Substitutions in an antibody Fv against a cupin domain protein

The target is a cupin type-2 domain-containing protein from Chloroflexota.

Target sequence, whose residues carry no prefix below: MGVIHRLQSQEHGELRWEGVPVRAYGPENSRAKDATRQILIGNDEGAQNFHLRYFAVQPGGHTSLDQHAHDHGVYVLHGRARLRLGDEEHEVRAGDAIYIPGNEVHQFFALGDEAFGFLCVVPAKR

Starting Fv, numbered sequentially along the heavy (H:) and light (L:) chains: VH: EVQLVQSGAEVKKPGESLKISCKGSGYNFEDYYVAWVRQMPGKGLEWMGMIEPEDGDDRYSPSFQGQVTISADKSITTAYLQWSSLKASDTAMYYCARAEYGTPGGLLYWGQGTLVTVSS VL: DIVMTQTPLSSPVTLGQPASISCRSSQSLLDVEKIQLLSWLQQRPGQPPRLLIYKASDRASGVPDRFSGSGAGTDFTLKISRVEAEDVGVYYCMQDLIAPYTFGGGTKVEIK

Co-folded model of the target and the binder:
């Protein structure tokens, strides 16, 4: 049965969806800084082939340094960031679409005074 | 107190399946990855992979990708390591450990180990 | 993957004398918050591994001060200032900068 999570509000520059828990990343449990995640479509919705996640990074914050065997499709919803992608660095902003190949090292650093927010599509996890 | 308690030793034949467990207690299970580490008899430590229990995000060392499955059931605070078809070369001690990014020191809390013996 | 190389493979030491173990990584372990993401583990015979040192130089709770870690970037050292009988075992370095985490090959410390 299909599921709808309606966009409800914006807090501290972060988007919020009804019925979706917010995970905060902090120094106690992550090497991300001032970042949050909402799994919009994942295991709780019964997704079998992909997960859709929203991440927000506050000014001065960053995601963890990561790589996975699977690839990522990223779409920037708001703000700007410096992106480490392999050995390269890029500036990305709202409207940009980013493909991160499998095993490519990546990390986002929020730039400016706005929260940086993006959607991330990955293969489903089992 | 933080504890990781593993399931008991296993004796299996090649081709059989196996799922061993690691139950965490004394902390919020969803906030931390659980890692699995292999130690073959007389050999060093090998990081196999880990899982984030909240969303099922599992990651593997290249040597183990496709060879095992790591999973978690957050409702009973338990992580699992699973083989669909065991080989004699899977004979080893298997440890779970609490893993995370951002906290002090990698693997502070370890399970007691599960010995898996695979022989014909 | 980040390759971790430990030396020596074996370190026989006279009781009460110092021991020194080297670990070298194939790339820098310095993160963006300026933390050296290198850990040292001890495995006594028949026991699970135990965390000794994290962030290259911080001792885990309950670890005696005869254990010290140092280093930065790609070169790290674990020192035991005076080896005691209970220090016999295998010592591993581990990087926790990025998954997949990787271990050094181990250094066996034994009393000669």
């Amino acid at each position: 049965m299909g599921v709808i999570h309606r966009l409800q509000s914006q807090e501290h520059g972060e988007l919020r969806w009804e019925g979706v828990p917010v995970r905060a990343y902090g120094p106690e449990n992550s090497r991300a800084k001032d970042a949050t995640r909402q799994i919009l479509i994942g295991n709780d919705e019964g997704a079998q082939n992909f997960h859709l996640r929203y991440f927000a990074v506050q000014p001065g914050g960053h995601t963890s340094l990561d790589q996975h065997a699977h690839d990522h499709g990223v779409y920037v919803l708001h703000g700007r960031a410096r992106l480490r992608l392999g050995d390269e660095e890029h500036e990305v902003r709202a409207g940009d679409a980013i493909y991160i190949p499998g095993n490519e090292v990546h990390q986002f650093f929020a730039l400016g005074d706005e929260a940086f927010g993006f959607l991330c599509v990955v293969p489903a996890k089992r | 107190e933080v504890q990781l308690v593993q399931s008991g030793a296993e004796v299996k034949k090649p081709g059989e399946s196996l799922k061993i467990s690691c139950k965490g207690s004394g902390y919020n299970f969803e906030d931390y990855y659980v890692a699995w580490v292999r130690q073959m008899p007389g050999k060093g430590l090998e990081w196999m992979g880990m899982i984030e229990p909240e969303d099922g995000d599992d990651r593997y060392s290249p040597s183990f990708q496709g060879q095992v499955t790591i999973s978690a059931d957050k409702s009973i605070t338990t992580a699992y390591l699973q083989w669909s078809s065991l080989k004699a070369s899977d004979t080893a001690m298997y440890y779970c450990a609490r893993a995370e990014y951002g906290t002090p020191g990698g693997l502070l809390y370890w399970g007691q180990g599960t010995l898996v013996t695979v022989s014909s | 993957d980040i390759v971790m190389t430990q030396t020596p493979l074996s370190s026989p030491v006279t009781l009460g004398q110092p021991a020194s173990i080297s670990c070298r990584s194939s790339q820098s372990l310095l993160d963006v918050e300026k933390i050296q993401l290198l850990s040292w583990l001890q495995q006594r015979p028949g026991q699970p591994p135990r965390l000794l040192i994290y962030k290259a130089s911080d001792r885990a709770s309950g670890v005696p001060d005869r254990f010290s870690g140092s280093g930065a970037g790609t070169d790290f050292t674990l020192k035991i200032s005076r080896v005691e009988a209970e220090d016999v075992g295998v010592y591993y370095c581990m990087q926790d900068l990025i998954a997949p985490y990787t271990f050094g090959g181990g250094t066996k410390v034994e009393i000669k």

Every structure and outcome here is a computed prediction, and none is measured in an experiment.

Trial 1. What happens when the starting design, the first reference, takes H:E54Y in CDR-H2 and H:T103K in CDR-H3?

Prediction: The pair is expected to help and becomes the reference. H:Glu54 forms salt bridges with target Arg23 and Arg37, whereas tyrosine lies against these arginines and Ile39. H:Lys103, like the threonine before it, only grazes the target. Elsewhere, H:Asp31 gains a salt bridge to Arg23 and a backbone hydrogen bond to Glu28, H:Tyr33 meets Pro27, and H:Asp55 loses its backbone hydrogen bond to Asn43. A ring may suit the flat faces of arginine, though neither substitution is tested alone.

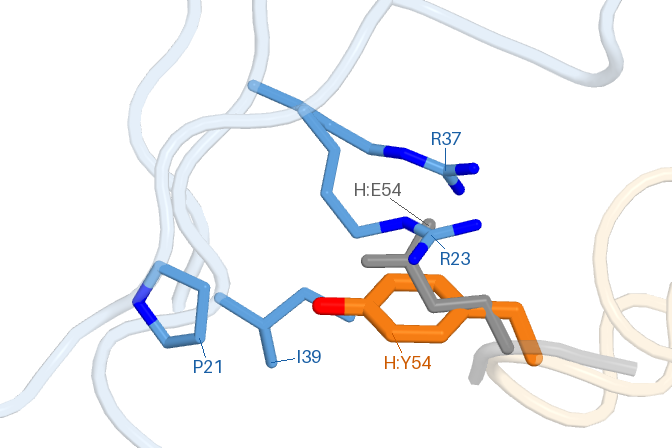
H:E54Y beside Pro21, Arg23, Arg37 and Ile39, with the old side chain gray, the new one orange and target residues blue. These views use one predicted model apiece and draw its polar contacts as dashes; the text follows the consensus of the predictions, so the two can differ.

Trial 2. What does shortening an acid in CDR-H3, H:E100D, do?

Prediction: The ranking is about the same, and the reference stays. Either acid only brushes Asn29, which may explain why length matters little. Nearby, H:Ala99 trades its backbone hydrogen bond to Asn29 for packing, and H:Pro104 meets Arg31.

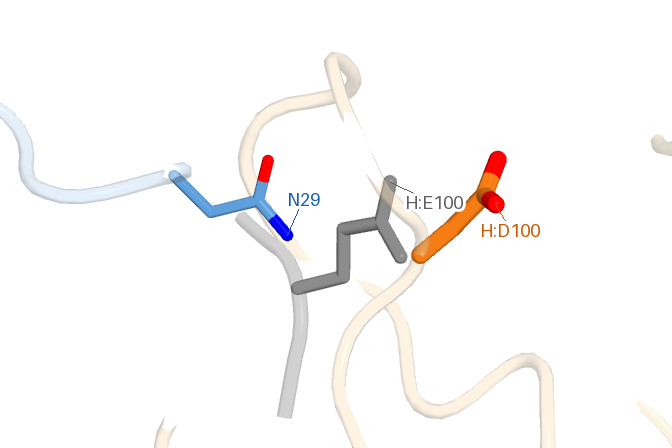
H:E100D near Asn29, with the old binder laid onto the new pose.

Trial 3. How do H:Y32N, H:D55I, H:Y101Q and L:I98L fare together?

Prediction: They make no clear difference and are not kept. In CDR-H1, H:Asn32 gives up the tyrosine's hydrogen bond and packing with Glu28, while H:Gln101 picks up such contacts. H:Ile55 stays against Ile39 and gains a backbone hydrogen bond to Asn43, but lacks the salt bridge to Arg37. In CDR-L3, L:Leu98 covers much the same patch as isoleucine. Gains and losses may be cancelling.

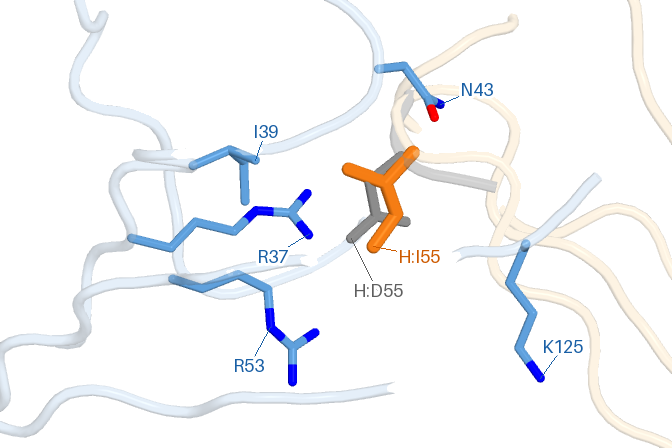
H:D55I among Arg37, Ile39 and Asn43.

Trial 4. What follows from H:E52P and H:G56L in CDR-H2?

Prediction: This is a large predicted loss. H:Glu52 pairs with Arg37 and rests on Pro27, whereas proline has no charge and hardly reaches Pro27. Position 56 remains marginal beside Lys125. Despite some new contacts nearby, H:Tyr54 and H:Asp55 leave Ile39, and H:Asp31 loses Arg23. The missing acid and a reshaped loop are both plausible causes.

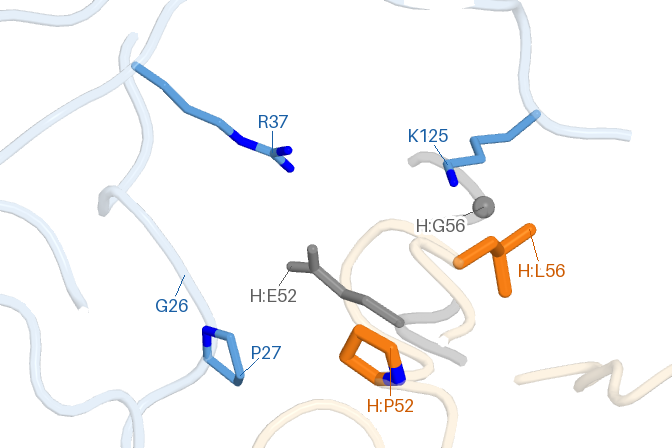
H:E52P and H:G56L with Gly26, Pro27, Arg37 and Lys125.

Trial 5. What about exchanging one basic residue for another in CDR-H2, H:R59K?

Prediction: The variant is about level with the reference, which stands. Lysine reproduces the arginine's salt bridge to Asp66 and its packing against His68, so either long, positive side chain appears to serve.

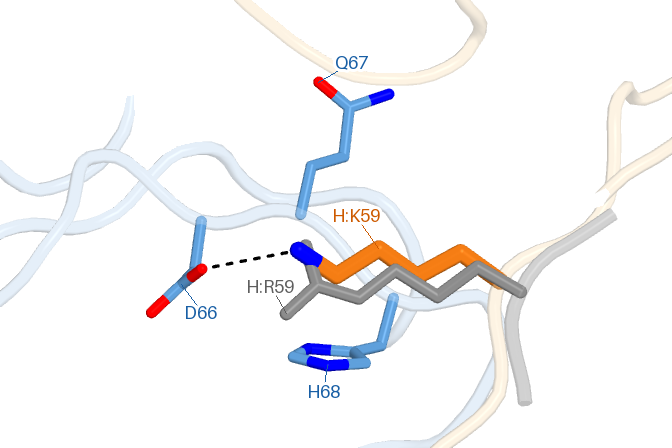
H:R59K beside Asp66, Gln67 and His68.

Trial 6. How does L:I98V in CDR-L3 compare?

Prediction: It ranks lower. L:Ile98 spans Leu65, Gln67 and Val105, while valine, one carbon smaller, reaches only Leu65. Since leucine keeps that coverage in trial 3, the patch seems to need a nonpolar side chain with enough reach.

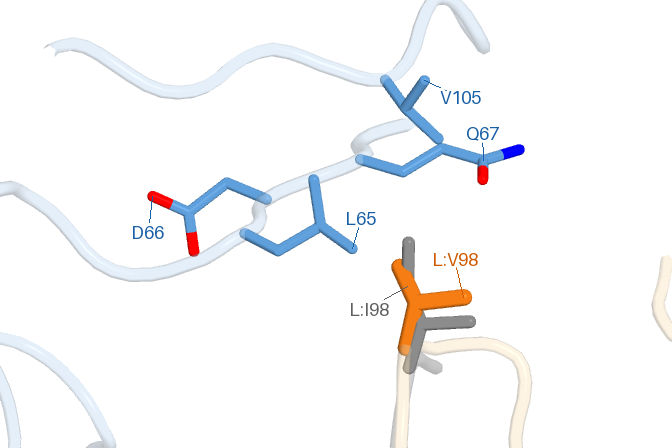
L:I98V facing Leu65, Asp66, Gln67 and Val105.

Trial 7. What comes of H:Y33W in CDR-H1 with H:E100D, H:K103T and H:G105S in CDR-H3?

Prediction: The set is favored by the calculation and becomes the reference. Where H:Tyr33 leans on Pro27, tryptophan lies against Asn29 and hydrogen bonds to its backbone. H:Asp100 and H:Ser105 make no lasting target contact, and the restored H:Thr103 only skims Arg31. H:Glu52 gains a salt bridge to Arg23 as H:Glu30 loses one, and the backbone bond between H:Asp31 and Glu28 disappears. Tryptophan makes the most visible new contacts, but the gain belongs to the whole set.

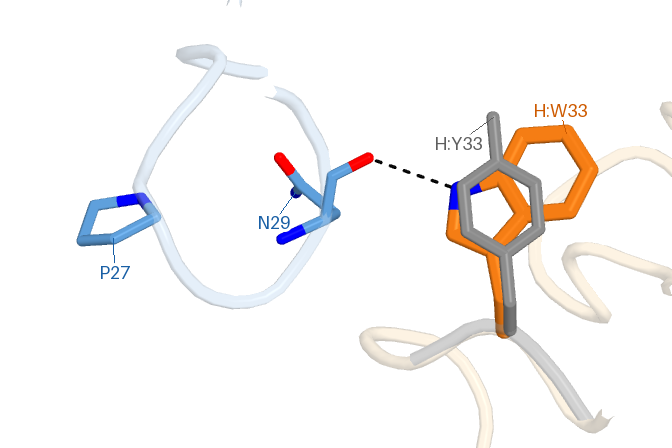
H:Y33W beside Pro27 and Asn29.

Trial 8. Where does a variant with H:Y32D, H:E52H, H:D55Y and L:I98R rank?

Prediction: It ranks far lower. The binder cannot be placed reliably, so its new contacts are unknown. In the reference, H:Glu52 and H:Asp55 pair with Arg37, H:Tyr32 rests on Glu28, and L:Ile98 covers the Leu65 patch. Removing those acids, setting a negative charge by Glu28 and putting arginine on a partly nonpolar surface could each contribute.

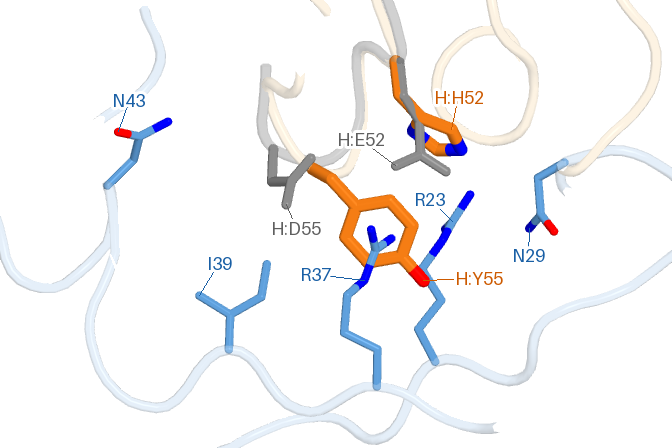
H:D55Y and H:E52H near Arg23, Arg37 and Ile39, with the variant laid onto the earlier design's pose.

Trial 9. What is the effect of H:D31S in CDR-H1?

Prediction: It brings a predicted gain and is carried into the reference. H:Asp31 has a salt bridge to Arg23, while serine only brushes Arg23 and Glu28. Meanwhile H:Asp57 switches partners from Lys125 to Arg126. The contacts do not readily explain the gain, a reminder that a modelled salt bridge is not always an asset.

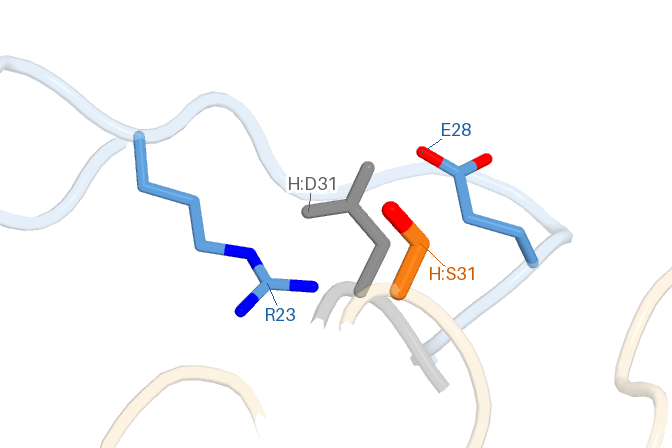
H:D31S near Arg23 and Glu28.

Trial 10. How does the design respond to L:L37D in CDR-L1 and L:D96E in CDR-L3?

Prediction: The pair is expected to hurt. The packing of L:Leu37 against target Arg31 gives way to a salt bridge from aspartate. L:Glu96 just reaches that arginine, and H:Thr103 now settles against it. Burying an acid costs it contact with water, and the new charge pair may not repay that cost.

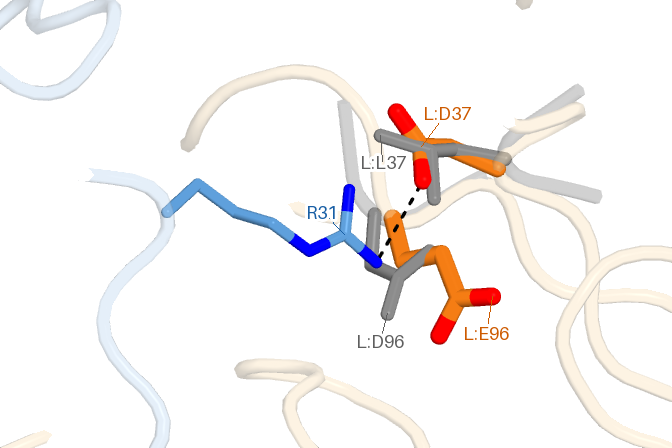
L:L37D and L:D96E around target Arg31.

Trial 11. What do H:R59V, L:E33L, L:D96Y and L:A99E do in combination?

Prediction: They are strongly disfavored by the calculation, which finds no dependable arrangement of the complex. In the reference, H:Arg59 lies against His68 and L:Glu33 of CDR-L1 hydrogen bonds to His62, while L:Asp96 and L:Ala99 have little or no contact. A leucine side chain cannot make that hydrogen bond, and valine is much shorter than arginine, but no single cause can be assigned.

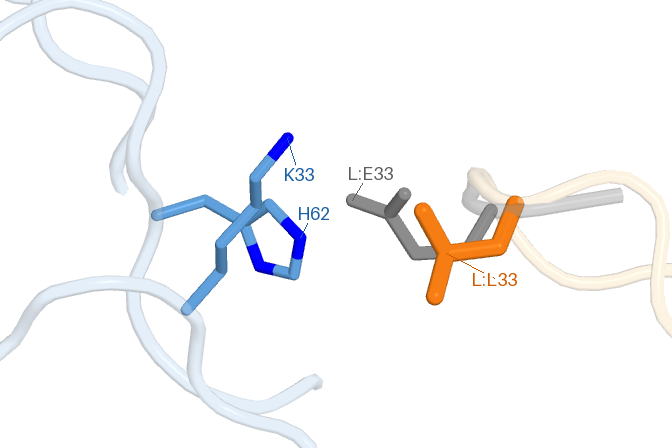
L:E33L near target Lys33 and His62, with the variant laid onto the earlier design's pose.

Trial 12. What happens with H:Y54A and H:D55T, neighbors in CDR-H2?

Prediction: The variant falls far below the reference. Alanine loses nearly all of the tyrosine's contact with Arg23. H:Thr55 sits against Arg23 and Ile39 and gains a backbone hydrogen bond to Asn43, while the salt bridge to Arg37 passes to H:Asp57. Because trial 3 tolerates losing H:Asp55, the missing ring is the likelier cause, though that comparison involves other substitutions.

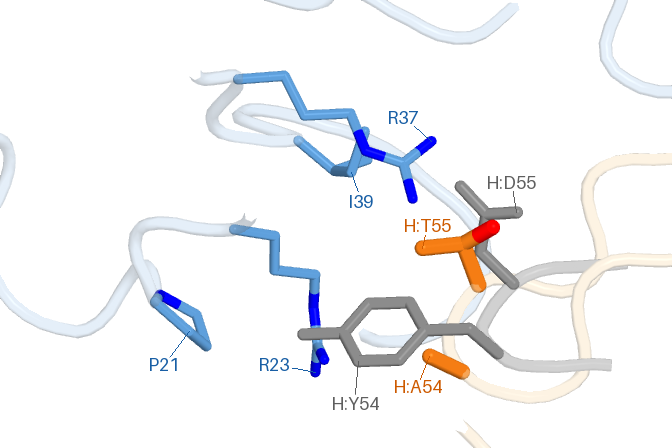
H:D55T and H:Y54A beside Pro21, Arg23, Arg37 and Ile39.

Trial 13. How do two aromatic residues in CDR-L1, L:V32F and L:E33Y, fare?

Prediction: The predicted loss is large, and no trustworthy pose emerges. In the reference, L:Val32 nestles against His62 and Phe109, and L:Glu33 hydrogen bonds to His62. The rings may be too bulky for this site, or the glutamate's interaction may be hard to replace.

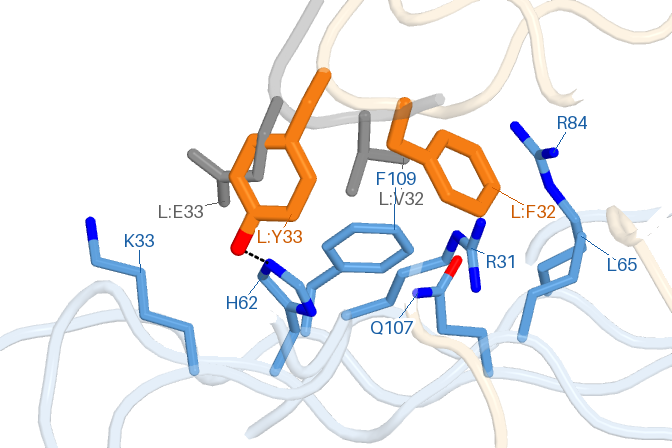
L:E33Y and L:V32F near His62, Gln107 and Phe109.

Trial 14. What results from H:S31D, H:Y54F, H:Y101L and H:P104G?

Prediction: The combination ranks lower. H:Asp31 regains its salt bridge to Arg23, and H:Phe54 lies on that arginine as tyrosine does. In CDR-H3, H:Leu101 adds packing against Asn29 and a backbone hydrogen bond to Arg31, which H:Gly104 just grazes. The added contacts do not explain the drop, but undoing the favored substitution of trial 9 may account for some of it.

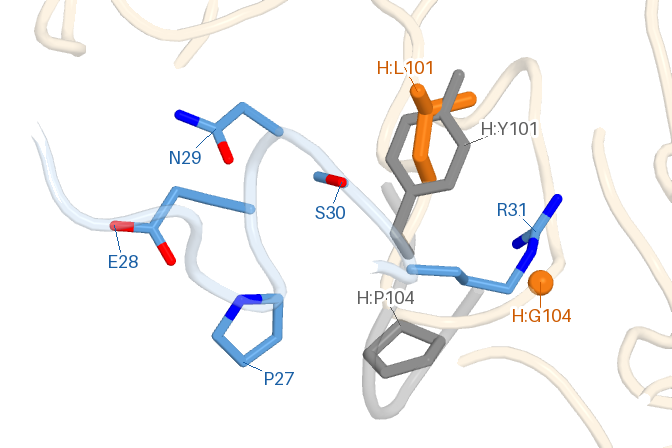
H:Y101L and H:P104G along the target loop from Pro27 to Arg31.

Trial 15. What does H:Y101Q do on its own?

Prediction: It is disfavored by the calculation. H:Tyr101 makes only glancing contact with Asn29, whereas glutamine lies against Pro27 and Arg31 and forms a backbone hydrogen bond with Pro27. These contacts leave the loss unexplained. The same substitution belongs to the neutral set in trial 3, so its effect may depend on its surroundings.

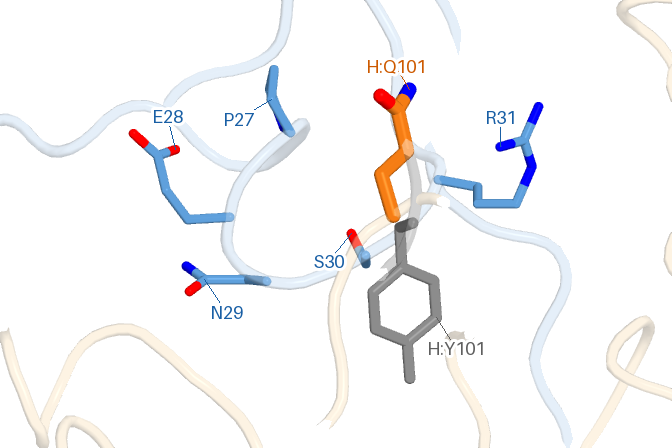
H:Y101Q beside Pro27, Asn29 and Arg31.

Trial 16. How does H:Y101R fare when paired with L:V32T?

Prediction: Together they are expected to hurt greatly. H:Arg101 gains a salt bridge to Glu28, and H:Gly102 bonds to that residue's backbone. L:Thr32 keeps the valine's contact with Phe109 but loses His62. Threonine resembles valine in shape, so its polar hydroxyl may be a poor match here, although replacing H:Tyr101 may also contribute.

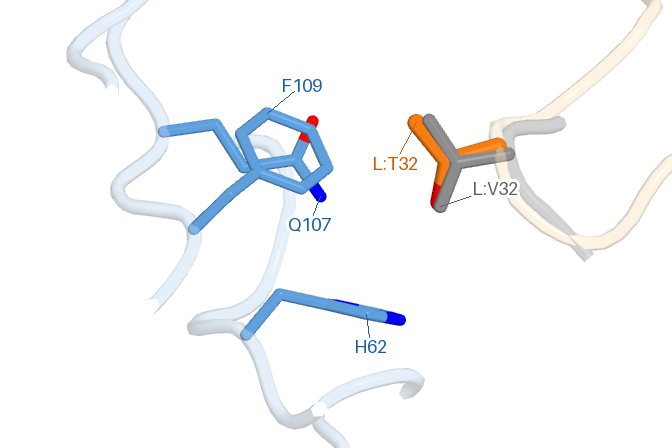
L:V32T beside His62, Gln107 and Phe109.

Trial 17. What comes of H:E52P with H:D57E in CDR-H2?

Prediction: The pair ranks far lower, leaving the reference unchanged. H:Pro52 rests on Pro27 but forfeits the salt bridge to Arg37, and the longer acid at H:57 pairs with Arg53 in place of Arg126. Trial 4 shares both the proline and the large loss, which points to H:E52P without isolating it.

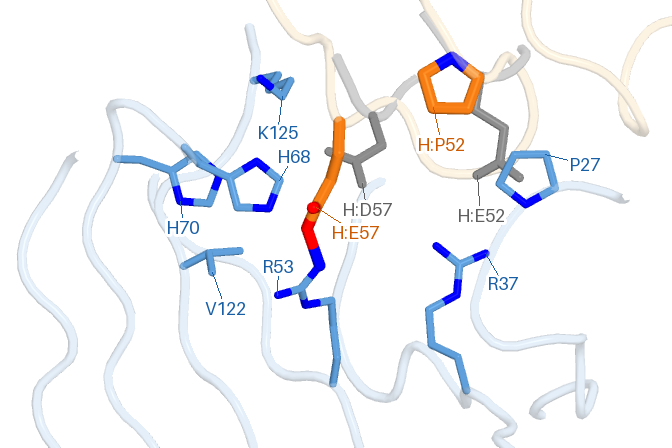
H:D57E and H:E52P with Pro27, Arg37 and Arg53.

The best design overall is the reference set in trial 9. It differs from the start by H:D31S, H:Y33W, H:E54Y, H:E100D and H:G105S, ranks far higher, and has a confidently predicted interface.

Final sequence: VH: EVQLVQSGAEVKKPGESLKISCKGSGYNFESYWVAWVRQMPGKGLEWMGMIEPYDGDDRYSPSFQGQVTISADKSITTAYLQWSSLKASDTAMYYCARADYGTPSGLLYWGQGTLVTVSS VL: DIVMTQTPLSSPVTLGQPASISCRSSQSLLDVEKIQLLSWLQQRPGQPPRLLIYKASDRASGVPDRFSGSGAGTDFTLKISRVEAEDVGVYYCMQDLIAPYTFGGGTKVEIK

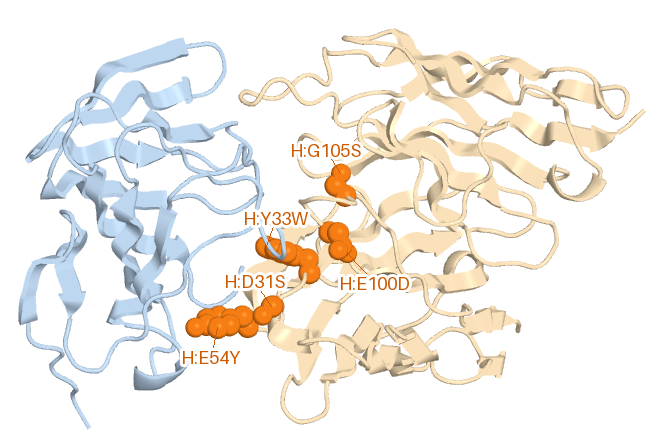
The whole final complex, with the target pale blue, the binder pale orange and side chains that differ from the start as orange spheres.

Against this target, the predictions favor an acidic CDR-H2 carrying an aromatic ring. H:Glu52 and H:Asp55 pair with Arg37, H:Asp57 pairs with Arg126, and H:Tyr54 lies on Arg23. The acid at H:55 appears more replaceable than the one at H:52. Beside His68, either arginine or lysine serves at H:59. In CDR-H1, H:Tyr32 rests on Glu28, serine is preferred to aspartate at H:31, and H:Trp33 is favored as part of a set.

On the light chain, the predictions favor well-sized nonpolar side chains: L:Val32 against His62 and Phe109, L:Leu37 against Arg31, L:Leu97 on Leu65, and isoleucine or perhaps leucine at L:98 reaching from Leu65 to Val105. L:Glu33 adds a hydrogen bond to His62.

The calculation disfavors valine at L:98 and glutamine at H:101 as single substitutions. Proline at H:52, alanine at H:54, and replacements of L:Val32 or L:Glu33 also look best avoided, though that evidence comes only from combinations. Extra salt bridges to Arg23, Glu28 or Arg31 are no guarantee of stronger predicted binding, since several variants that add one rank lower.